A binder for this site on the Enterococcus PTS glucose transporter subunit IIA had to solve a problem of mixed chemistry. Greasy methionine, phenylalanine and isoleucine side chains lay among charged ones, and burying the first kind risked stripping water from the second. The structures and outcomes described here were all predicted by computer, and none was checked in the lab.

The target sequence: MFGFNRKRETIYMPVDGNVIELKEVSDPVFAQKMMGDGFAIIPTNDPVYSPVNGNVVSIFPTKHAIILKTTNGVDVLIHIGIDTVTLEGEGFDSRIKEGQNVTIGDCLTLVDREYLKMKGKNDTIIIVFPEHDGDIQVEKTGKYPQGEIIGSIK

The starting nanobody: QVQLVESGGGLVQAGGSLRLSCAASGSISKIYLMGWYRQAPGKQRELVAAINNGGRTAYADSVKGRFTISRDNAKNTVYLQMNSLKPGDTAVYYCNLFGLRRGEWYDYWGQGTQVTVSS

Predicted complex (target, then binder):
């Protein structure tokens, strides 16, 4: 069993916005790291891009959540908003298909943040790594544009 | 297929205790998170307690100190010990499971068990 020298993978900013720590997310499942370590972003624009290189494993039927697998096999859960499952897919324009390869800068979904606001929904983007045993290093908090390097998967 | 079966609900007087159980059956390669949600009439479904495969727990503020979640990994079963029950705890309690089956993440829900706390 020889997998302990995995190449480090870079995490890129998936949207323009403000990087915050998970503990600042209002949902206790995420804030208390029940779904793994990670970070969150308060977005300032609508397109959400891939934060990693890999492939699409799942797009939830309600389109508010996406699971990617990185090139090194790390699962990434991208959860868009809080309690947005109840929108039943409204407000999300998916630009990907299950099984599709993705790279940095590929648009995953267009989130209609004005629609979410009209429905009283939080638009925070939550990025967590539920199965990962190693470190998620988020090196930057604060405001950054899409594509900025903000951390790594160790 | 994965199925969740809740048990242990019922009628209890205020100040009493109940223990809920939820057993998962079917083809699951890994259970990552199990939890309990509840829904009272006319209210939104809310988290009660959750426990992950590492034993980390989360509780709603309204139940902290009174409810304890625990897990038997060998039996794929989650328990909710509910002490010092109040009429406000009256609800249908749902078991929830988040896990992997053949490399894909799935979210499963039970049918619910009624808990009624009389004053």
């Amino acid at each position: 069993m020889f997998g302990f020298n995995r190449k480090r993978e870079t995490i890129y900013m998936p949207v323009d916005g403000n990087v915050i720590e998970l503990k600042e997310v209002s949902d206790p499942v995420f804030a208390q790291k029940m779904m793994g370590d990670g970070f969150a972003i308060i977005p300032t624009n609508d397109p959400v891009y891939s934060p990693v290189n890999g492939n699409v494993v799942s797009i939830f039927p309600t389109k508010h959540a996406i699971i990617l697998k990185t090139t090194n096999g790390v699962d990434v859960l991208i959860h868009i908003g809080i309690d947005t499952v109840t929108l039943e897919g409204e407000g999300f324009d998916s630009r990907i298909k299950e099984g599709q390869n993705v790279t940095i800068g590929d648009c995953l979904t267009l989130v209609d943040r004005e629609y979410l606001k009209m429905k009283g929904k939080n638009d925070t983007i939550i990025i967590v790594f539920p199965e990962h045993d190693g470190d998620i290093q988020v090196e930057k908090t604060g405001k950054y544009p899409q594509g900025e390097i903000i951390g790594s998967i160790k | 297929q994965v199925q969740l079966v809740e048990s242990g609900g019922g009628l209890v007087q205020a100040g009493g205790s109940l223990r809920l159980s939820c057993a998962a059956s079917g083809s699951i390669s890994k259970i990552y998170l199990m939890g309990w949600y509840r829904q009272a009439p006319g209210k939104q479904r809310e988290l009660v307690a959750a426990i992950n495969n590492g034993g980390r727990t989360a509780y709603a503020d309204s139940v902290k100190g009174r409810f304890t979640i625990s897990r038997d990994n060998a039996k794929n079963t989650v328990y909710l010990q509910m002490n010092s029950l109040k009429p406000g705890d009256t609800a249908v309690y749902y078991c929830n499971l988040f896990g992997l089956r053949r490399g894909e993440w799935y979210d499963y829900w039970g049918q619910g068990t009624q808990v009624t706390v009389s004053s």

Numbering runs sequentially along each chain, with no antibody scheme. At the outset, the binder's CDR1 and CDR2 loops gathered around target Met34 and Met35, while CDR3 reached across to target Ile67 and Asp75. Each step made several replacements in the binder and was compared with the parent sequence, the best design up to that point.

The first step changed Leu33 to Glu, Ile51 to Thr, Phe98 to Val and Leu100 to Gln. Leu33 had rested on target Met34 and Phe98 on Met35, while Ile51 and Leu100 only grazed the target. The predicted verdict on binding was much worse, and no reliable complex emerged. Putting a charge beside one methionine and shrinking the other's partner may both have hurt.

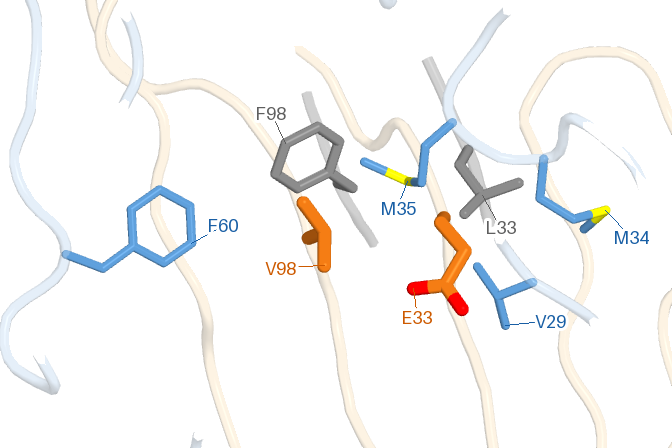
Leu33 to Glu and Phe98 to Val near target Met34 and Met35, with old side chains gray, new ones orange and target residues blue. Dashes in these pictures mark polar contacts in a single prediction; the discussion ignores those that don't recur across predictions.

Next came Leu100 to Tyr, Gly103 to Ala and Trp105 to Leu. Of the old residues only Trp105 had been firmly engaged, covering target Ile67 and Pro130 and hydrogen bonding to Asp75. Predicted binding strength seemed level with the parent sequence, which was kept. Tyr100 and Leu105 now shared target Ile67, Leu105 also met Phe60, and the binder's backbone bonded to Ser58, perhaps making up for the lost tryptophan.

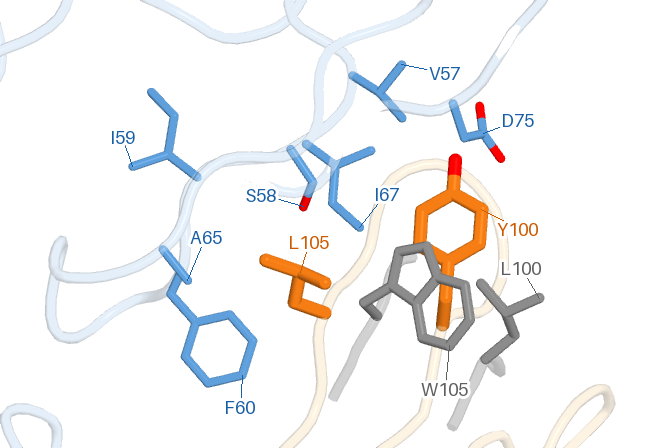
Trp105 to Leu and Leu100 to Tyr near target Ser58, Phe60 and Ile67, with the old binder laid onto the new pose.

Tyr32 to His was combined with Leu33 to Asn, Leu100 to Gly and Gly103 to Glu. Tyr32 had lain against target Met35 and Pro130, bonding to the proline's backbone, beside Leu33 on Met34. This variant was expected to bind less readily. Its placement was uncertain, possibly because the more polar CDR1 suited the methionines poorly.

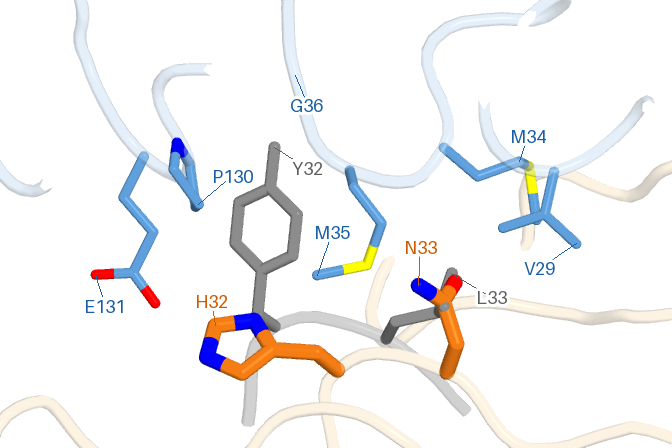
Tyr32 to His and Leu33 to Asn near target Met34, Met35 and Pro130.

The following step took Phe98, on target Met35, to Tyr, and Leu100, at the fringe of target Glu131, to Trp. The computed verdict was steady, and the parent sequence stayed. Tyr98 kept a ring on the methionine, while Trp100 found no lasting partner.

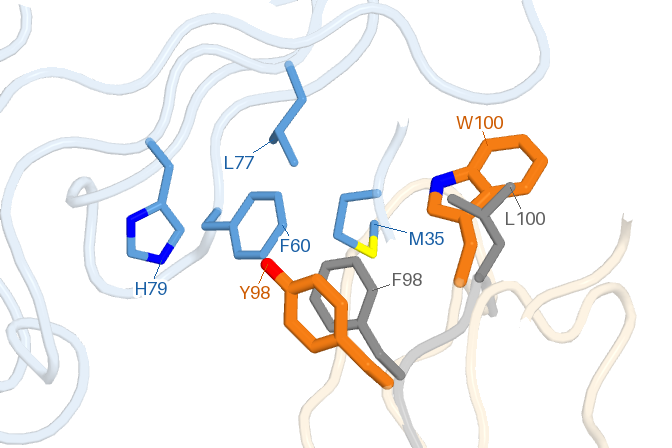
Leu100 to Trp and Phe98 to Tyr near target Met35 and Phe60, with the old binder laid onto the new pose.

Asn52 to Val was paired with Gly103 to Ser. The asparagine had sat against target Met34, and the glycine had no regular contact. Modelled binding strength seemed higher, and this became the parent sequence. Val52 stayed on Met34, plausibly a better match for a greasy side chain than an amide, while Ser103 brushed target Val57. Binder Tyr32 also gained a hydrogen bond to the Met34 backbone, and binder Tyr37 one to target Asp27. Either replacement could have contributed.

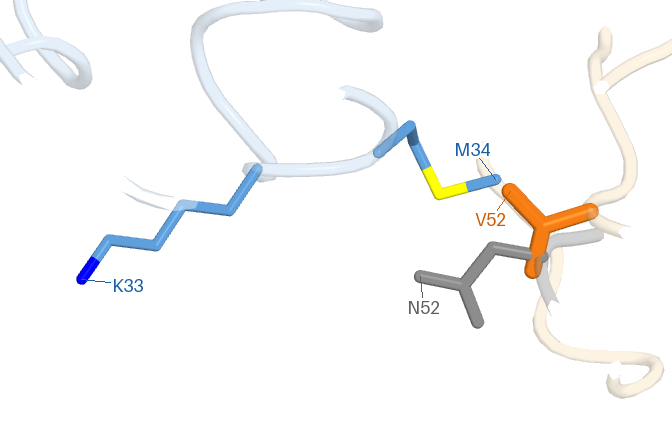
Asn52 to Val beside target Lys33 and Met34.

Then came Leu33 to Val, Arg56 to Ile and Trp105 to Tyr. Leu33 had touched both target methionines, Arg56 had bonded to the backbone of target Gln32 and Lys33, and Trp105 to Asp75. The binder was now predicted to bind far less readily. Val33 reached only Met35, Ile56 could not supply the arginine's hydrogen bonds, and Tyr105 kept just Ile67, so the losses probably added up.

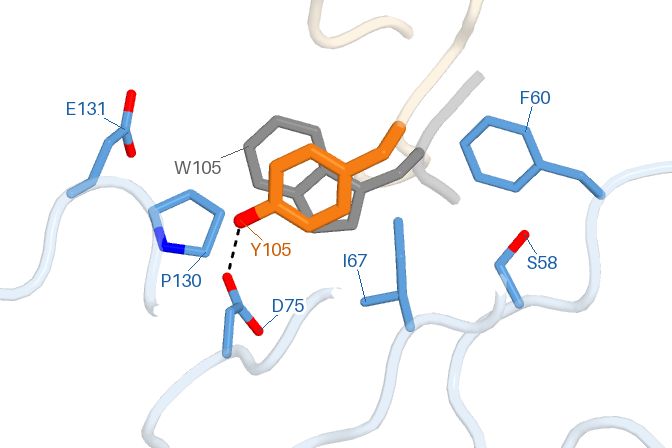
Trp105 to Tyr among target Ile67, Asp75 and Glu131.

Another step changed Tyr32 to Ile and Tyr106 to Trp. Tyr32 had spanned target Met35, Pro130 and Glu131 while bonding to the Met34 backbone, whereas Tyr106 merely skimmed Phe60. The predicted verdict was worse. Ile32 retained only Glu131 and Trp106 made no stable contact, suggesting that the reach and hydroxyl of Tyr32 were missed.

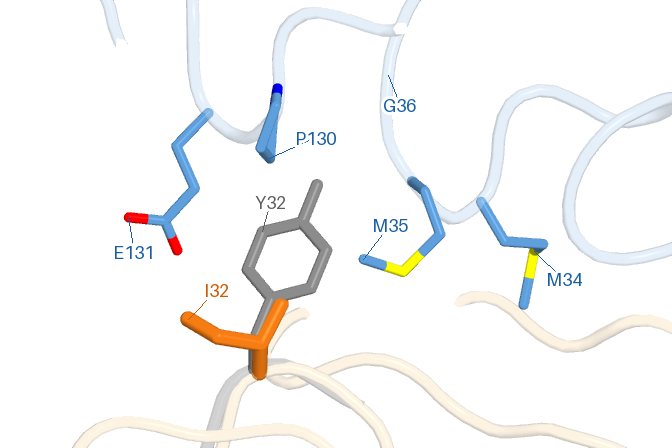
Tyr32 to Ile near target Met34, Met35, Pro130 and Glu131.

Arg56 to Gly, Tyr59 to Leu, Glu104 to Lys and Tyr106 to Phe were tried together. Arg56 had gripped the target backbone, both tyrosines were peripheral, and Glu104 sat near the like charge of target Glu98. Computed binding strength seemed about equal, leaving the parent sequence in place. Lys104 formed a salt bridge with Glu98, which may have offset the loss of the arginine's bonds.

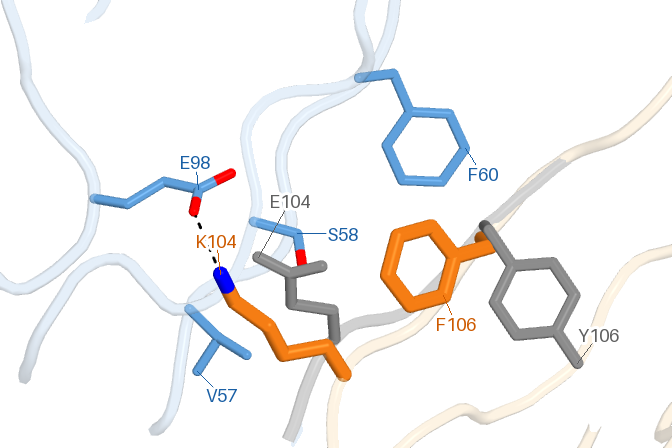
Glu104 to Lys and Tyr106 to Phe near target Phe60 and Glu98.

Val52 went back to Asn, alongside Leu100 to Val and Trp105 to Tyr. Val52 had leaned on target Met34, Leu100 had been free, and Trp105 had bridged Ile67, Asp75 and Glu131. This version was expected to bind less readily. Asn52 still met Met34, and Tyr105 lay on target Phe60 and Ile67 without the Asp75 bond. Either change could explain the decline.

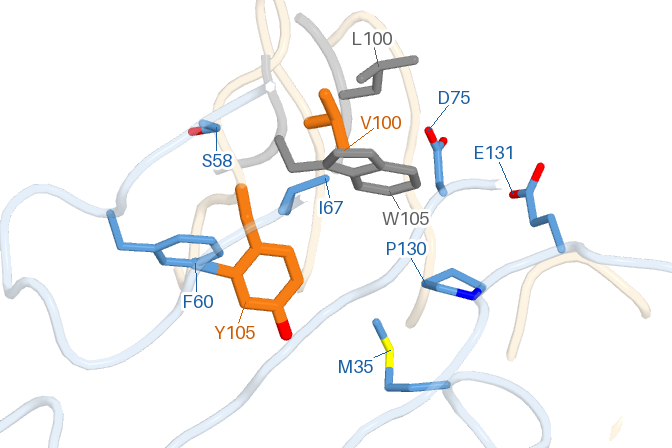
Trp105 to Tyr and Leu100 to Val near target Phe60, Ile67 and Asp75.

Leu33 to Tyr came with Arg56 to Ser and Tyr106 to Asn, altering residues that had touched the target's methionines, its Gln32 and Lys33 backbone and, lightly, its Phe60. The modelled verdict was much worse, with no dependable docking. Since losing Arg56 had been tolerated once, crowding by the ring at position 33 was a plausible cause.

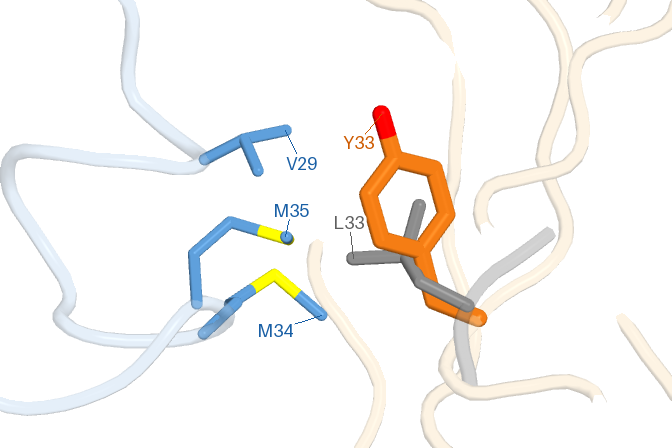
Leu33 to Tyr near target Val29, Met34 and Met35.

Thr57 to Asp and Tyr106 to Lys changed residues with only glancing contacts, to target Gln32 and Met34 and to Phe60 respectively. Predicted binding strength seemed lower. Both new side chains stayed marginal, yet binder Tyr37 lost its bond to target Asp27, and the Trp105 backbone its bond to target Ser58. The local contacts did not explain why.

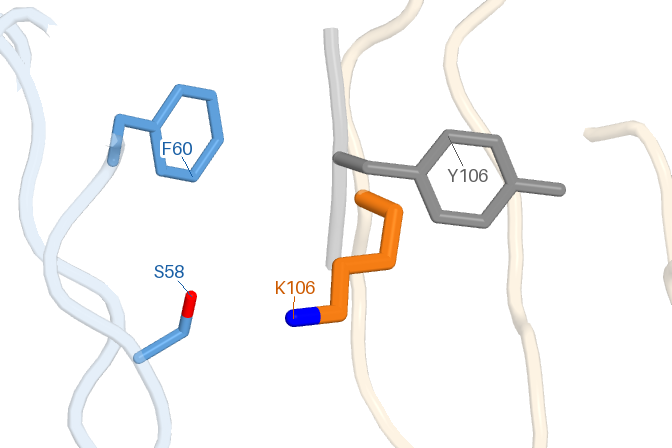
Tyr106 to Lys near target Ser58 and Phe60.

The next replacements were Leu33 to Ile, Tyr59 to Ile and Asp107 to Arg. Leu33 had lain on the target methionines, Tyr59 had grazed Pro28 and Gln32, and Asp107 had rested on Phe60. The variant was computed to bind far less readily and had no trustworthy pose. The altered branching at 33 or the reversed charge at 107 might have been responsible.

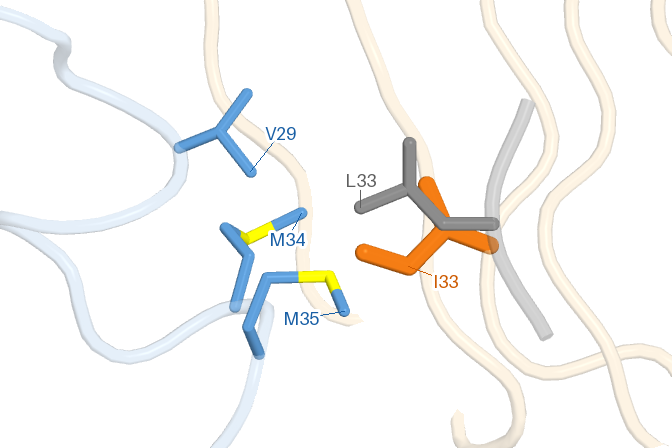
Leu33 to Ile near target Val29, Met34 and Met35.

Phe98 to Ala was paired with Asp107 to Tyr. Both old residues had contacted target Phe60, and Phe98 also covered Met35. The predicted verdict was much worse, and the complex could not be placed with confidence. Removing the ring likely left a hollow between two hydrophobic target residues, though Tyr107 may have shared the blame.

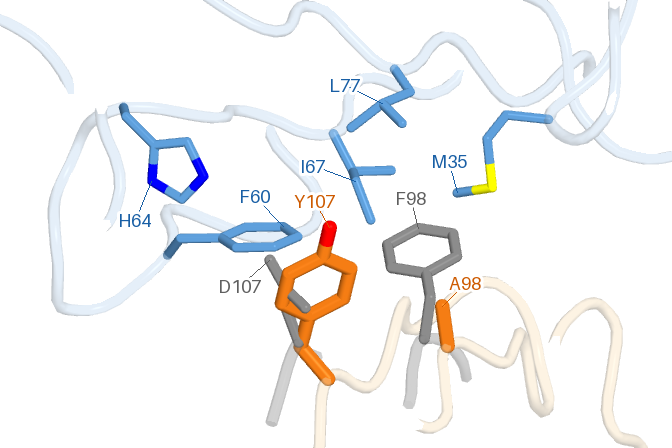
Phe98 to Ala and Asp107 to Tyr near target Met35, Phe60 and His64.

A further step made Val52 to Ile, Gly54 to Asn, Tyr59 to Trp and Glu104 to Arg. Val52 had sat on target Met34 and Glu104 near target Glu98, while the others touched little or nothing. Modelled binding strength seemed higher, giving a new parent sequence. Arg104 paired with Glu98 and lay against target Val57, Ile52 stayed on Met34, and Asn54 and Trp59 remained peripheral. Relieved repulsion and a larger hydrophobic side chain at 52 may both have helped.

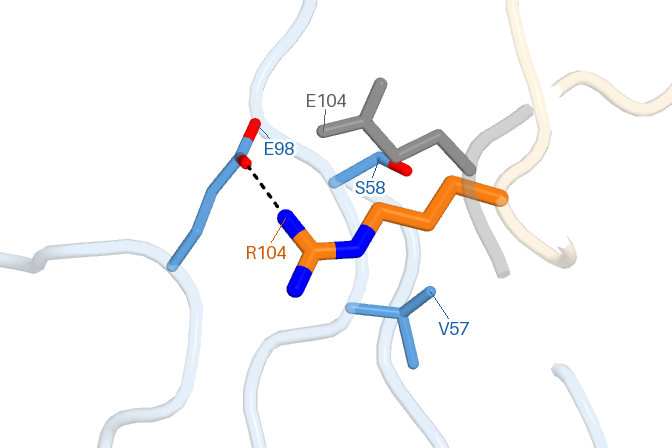
Glu104 to Arg near target Val57, Ser58 and Glu98.

Tyr32 to Met, Leu33 to Ser and Arg104 to His followed. Tyr32 had held target Met34, Met35 and Glu131, Leu33 now only skirted the methionines, and Arg104 had bridged to Glu98. The binder was expected to bind far less readily. No convincing pose was found, perhaps because CDR1 lost both its ring and its leucine.

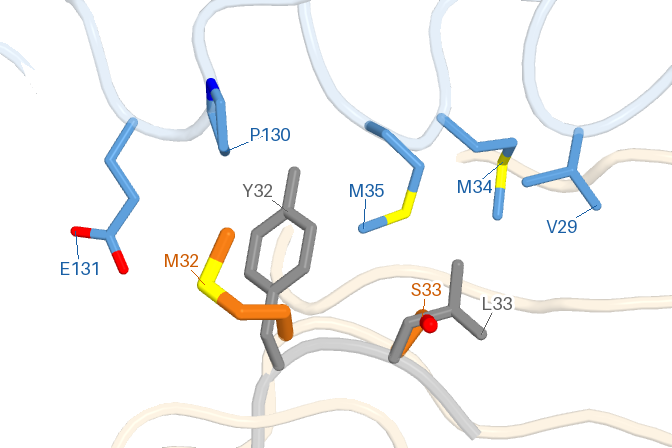
Tyr32 to Met and Leu33 to Ser near target Met34, Met35 and Glu131.

Leu33 to Val and Trp105 to Tyr were then tried without other changes. Leu33 had lightly touched target Val29 and the methionines, and Trp105 had covered Ile67 and Glu131 while bonding to Asp75. The computed verdict was worse. Val33 met Met34, and Tyr105 settled among target Phe60, Ala65, Ile67 and Leu77. That packing apparently did not repay the lost Asp75 bond and the loss of binder Tyr32's hold on the methionines.

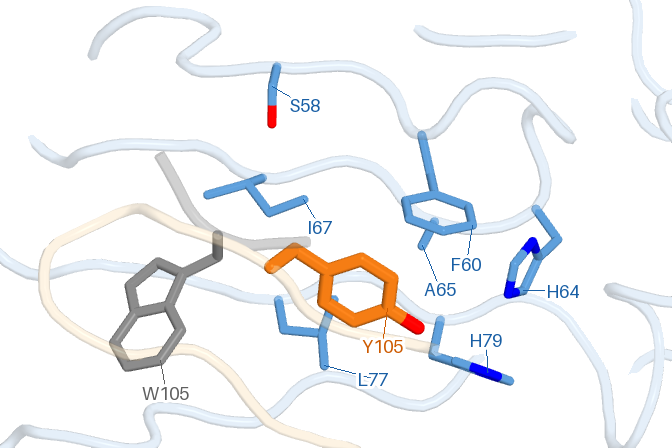
Trp105 to Tyr among target Phe60, Ala65, Ile67 and Leu77.

Thr57 to Ile joined Arg104 to Asn and Asp107 to Glu. Thr57 had grazed target Gln32 and Met34, Arg104 had engaged Val57 and Glu98, and Asp107 had lain on Phe60. Predicted binding strength seemed higher, and this became the parent sequence. Binder Ile57 stayed marginal, and Asn104 kept target Val57 without the salt bridge. The longer Glu107 reached target His64 with a hydrogen bond, a possible source of the gain.

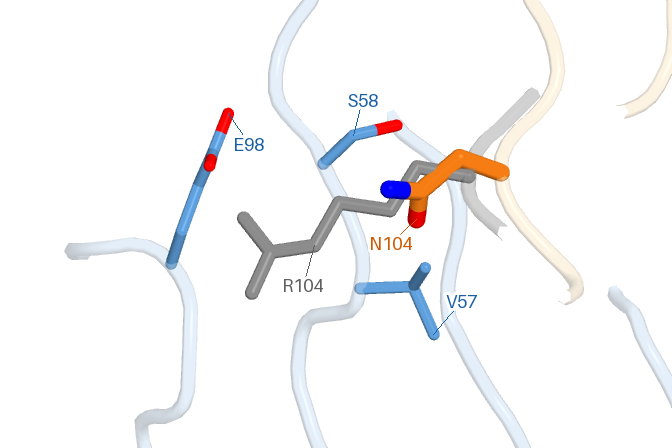
Arg104 to Asn near target Val57, Ser58 and Glu98.

Ile52 to Tyr, Asn53 to Arg, Phe98 to Tyr and Trp105 to Tyr came next. Ile52 had sat on target Met34, Asn53 near Glu131, Phe98 on Met35 and Phe60, and Trp105 across Met35, Ile67, Pro130 and Glu131, bonded to Asp75. The variant was predicted to bind far less readily. Tyr52 and Arg53 both gained polar links to Glu131, but Tyr98 left Phe60, Tyr105 lacked the Asp75 bond, and binder Tyr32 released the methionines. Those losses probably outweighed the gains.

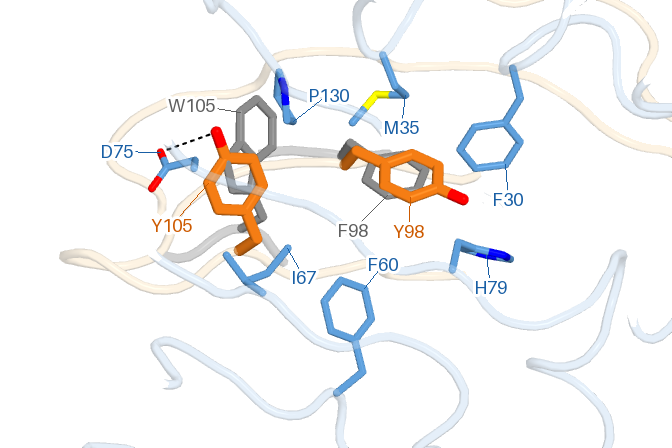
Trp105 to Tyr and Phe98 to Tyr near target Met35, Phe60, Ile67 and Asp75.

The best design overall carried Ile52, Asn54, Ile57, Trp59, Ser103, Asn104 and Glu107. It had a confidently modelled interface and was predicted to bind far better than the starting nanobody.

Its sequence: QVQLVESGGGLVQAGGSLRLSCAASGSISKIYLMGWYRQAPGKQRELVAAIINNGRIAWADSVKGRFTISRDNAKNTVYLQMNSLKPGDTAVYYCNLFGLRRSNWYEYWGQGTQVTVSS

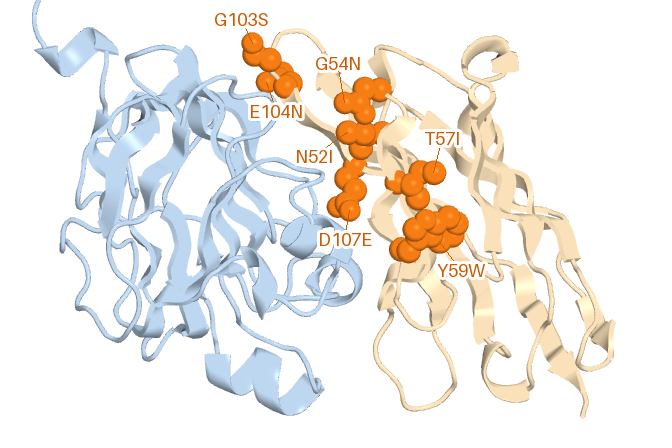
The whole final complex, with the target pale blue, the binder pale orange and side chains that differ from the start as orange spheres.

The predictions favored a hydrophobic cover for target Met34 and Met35, built from tyrosine at binder position 32, leucine at 33, valine or isoleucine at 52 and an aromatic ring at 98. Tryptophan at 105 suited the neighboring patch, covering target Ile67 while bonding to Asp75, although leucine was tolerated alongside other changes. Around this core, the best design matched polar groups to specific partners: binder Lys30 to target Glu131, Tyr37 to Asp27, Arg56 to the Gln32 backbone, Ser103 to Lys69 and Glu107 to His64. At binder position 104, near target Glu98, both arginine and asparagine appeared in improved designs, so a salt bridge looked optional.

The predictions disfavored every variant that replaced binder Tyr32 or Leu33, shrank Phe98, put tyrosine at 105 or removed the acid at 107. Because those replacements always came with others, each is a warning rather than an isolated effect. What the models preferred was a snug, largely nonpolar fit over the methionines, with hydrogen bonds added around it that left that fit intact.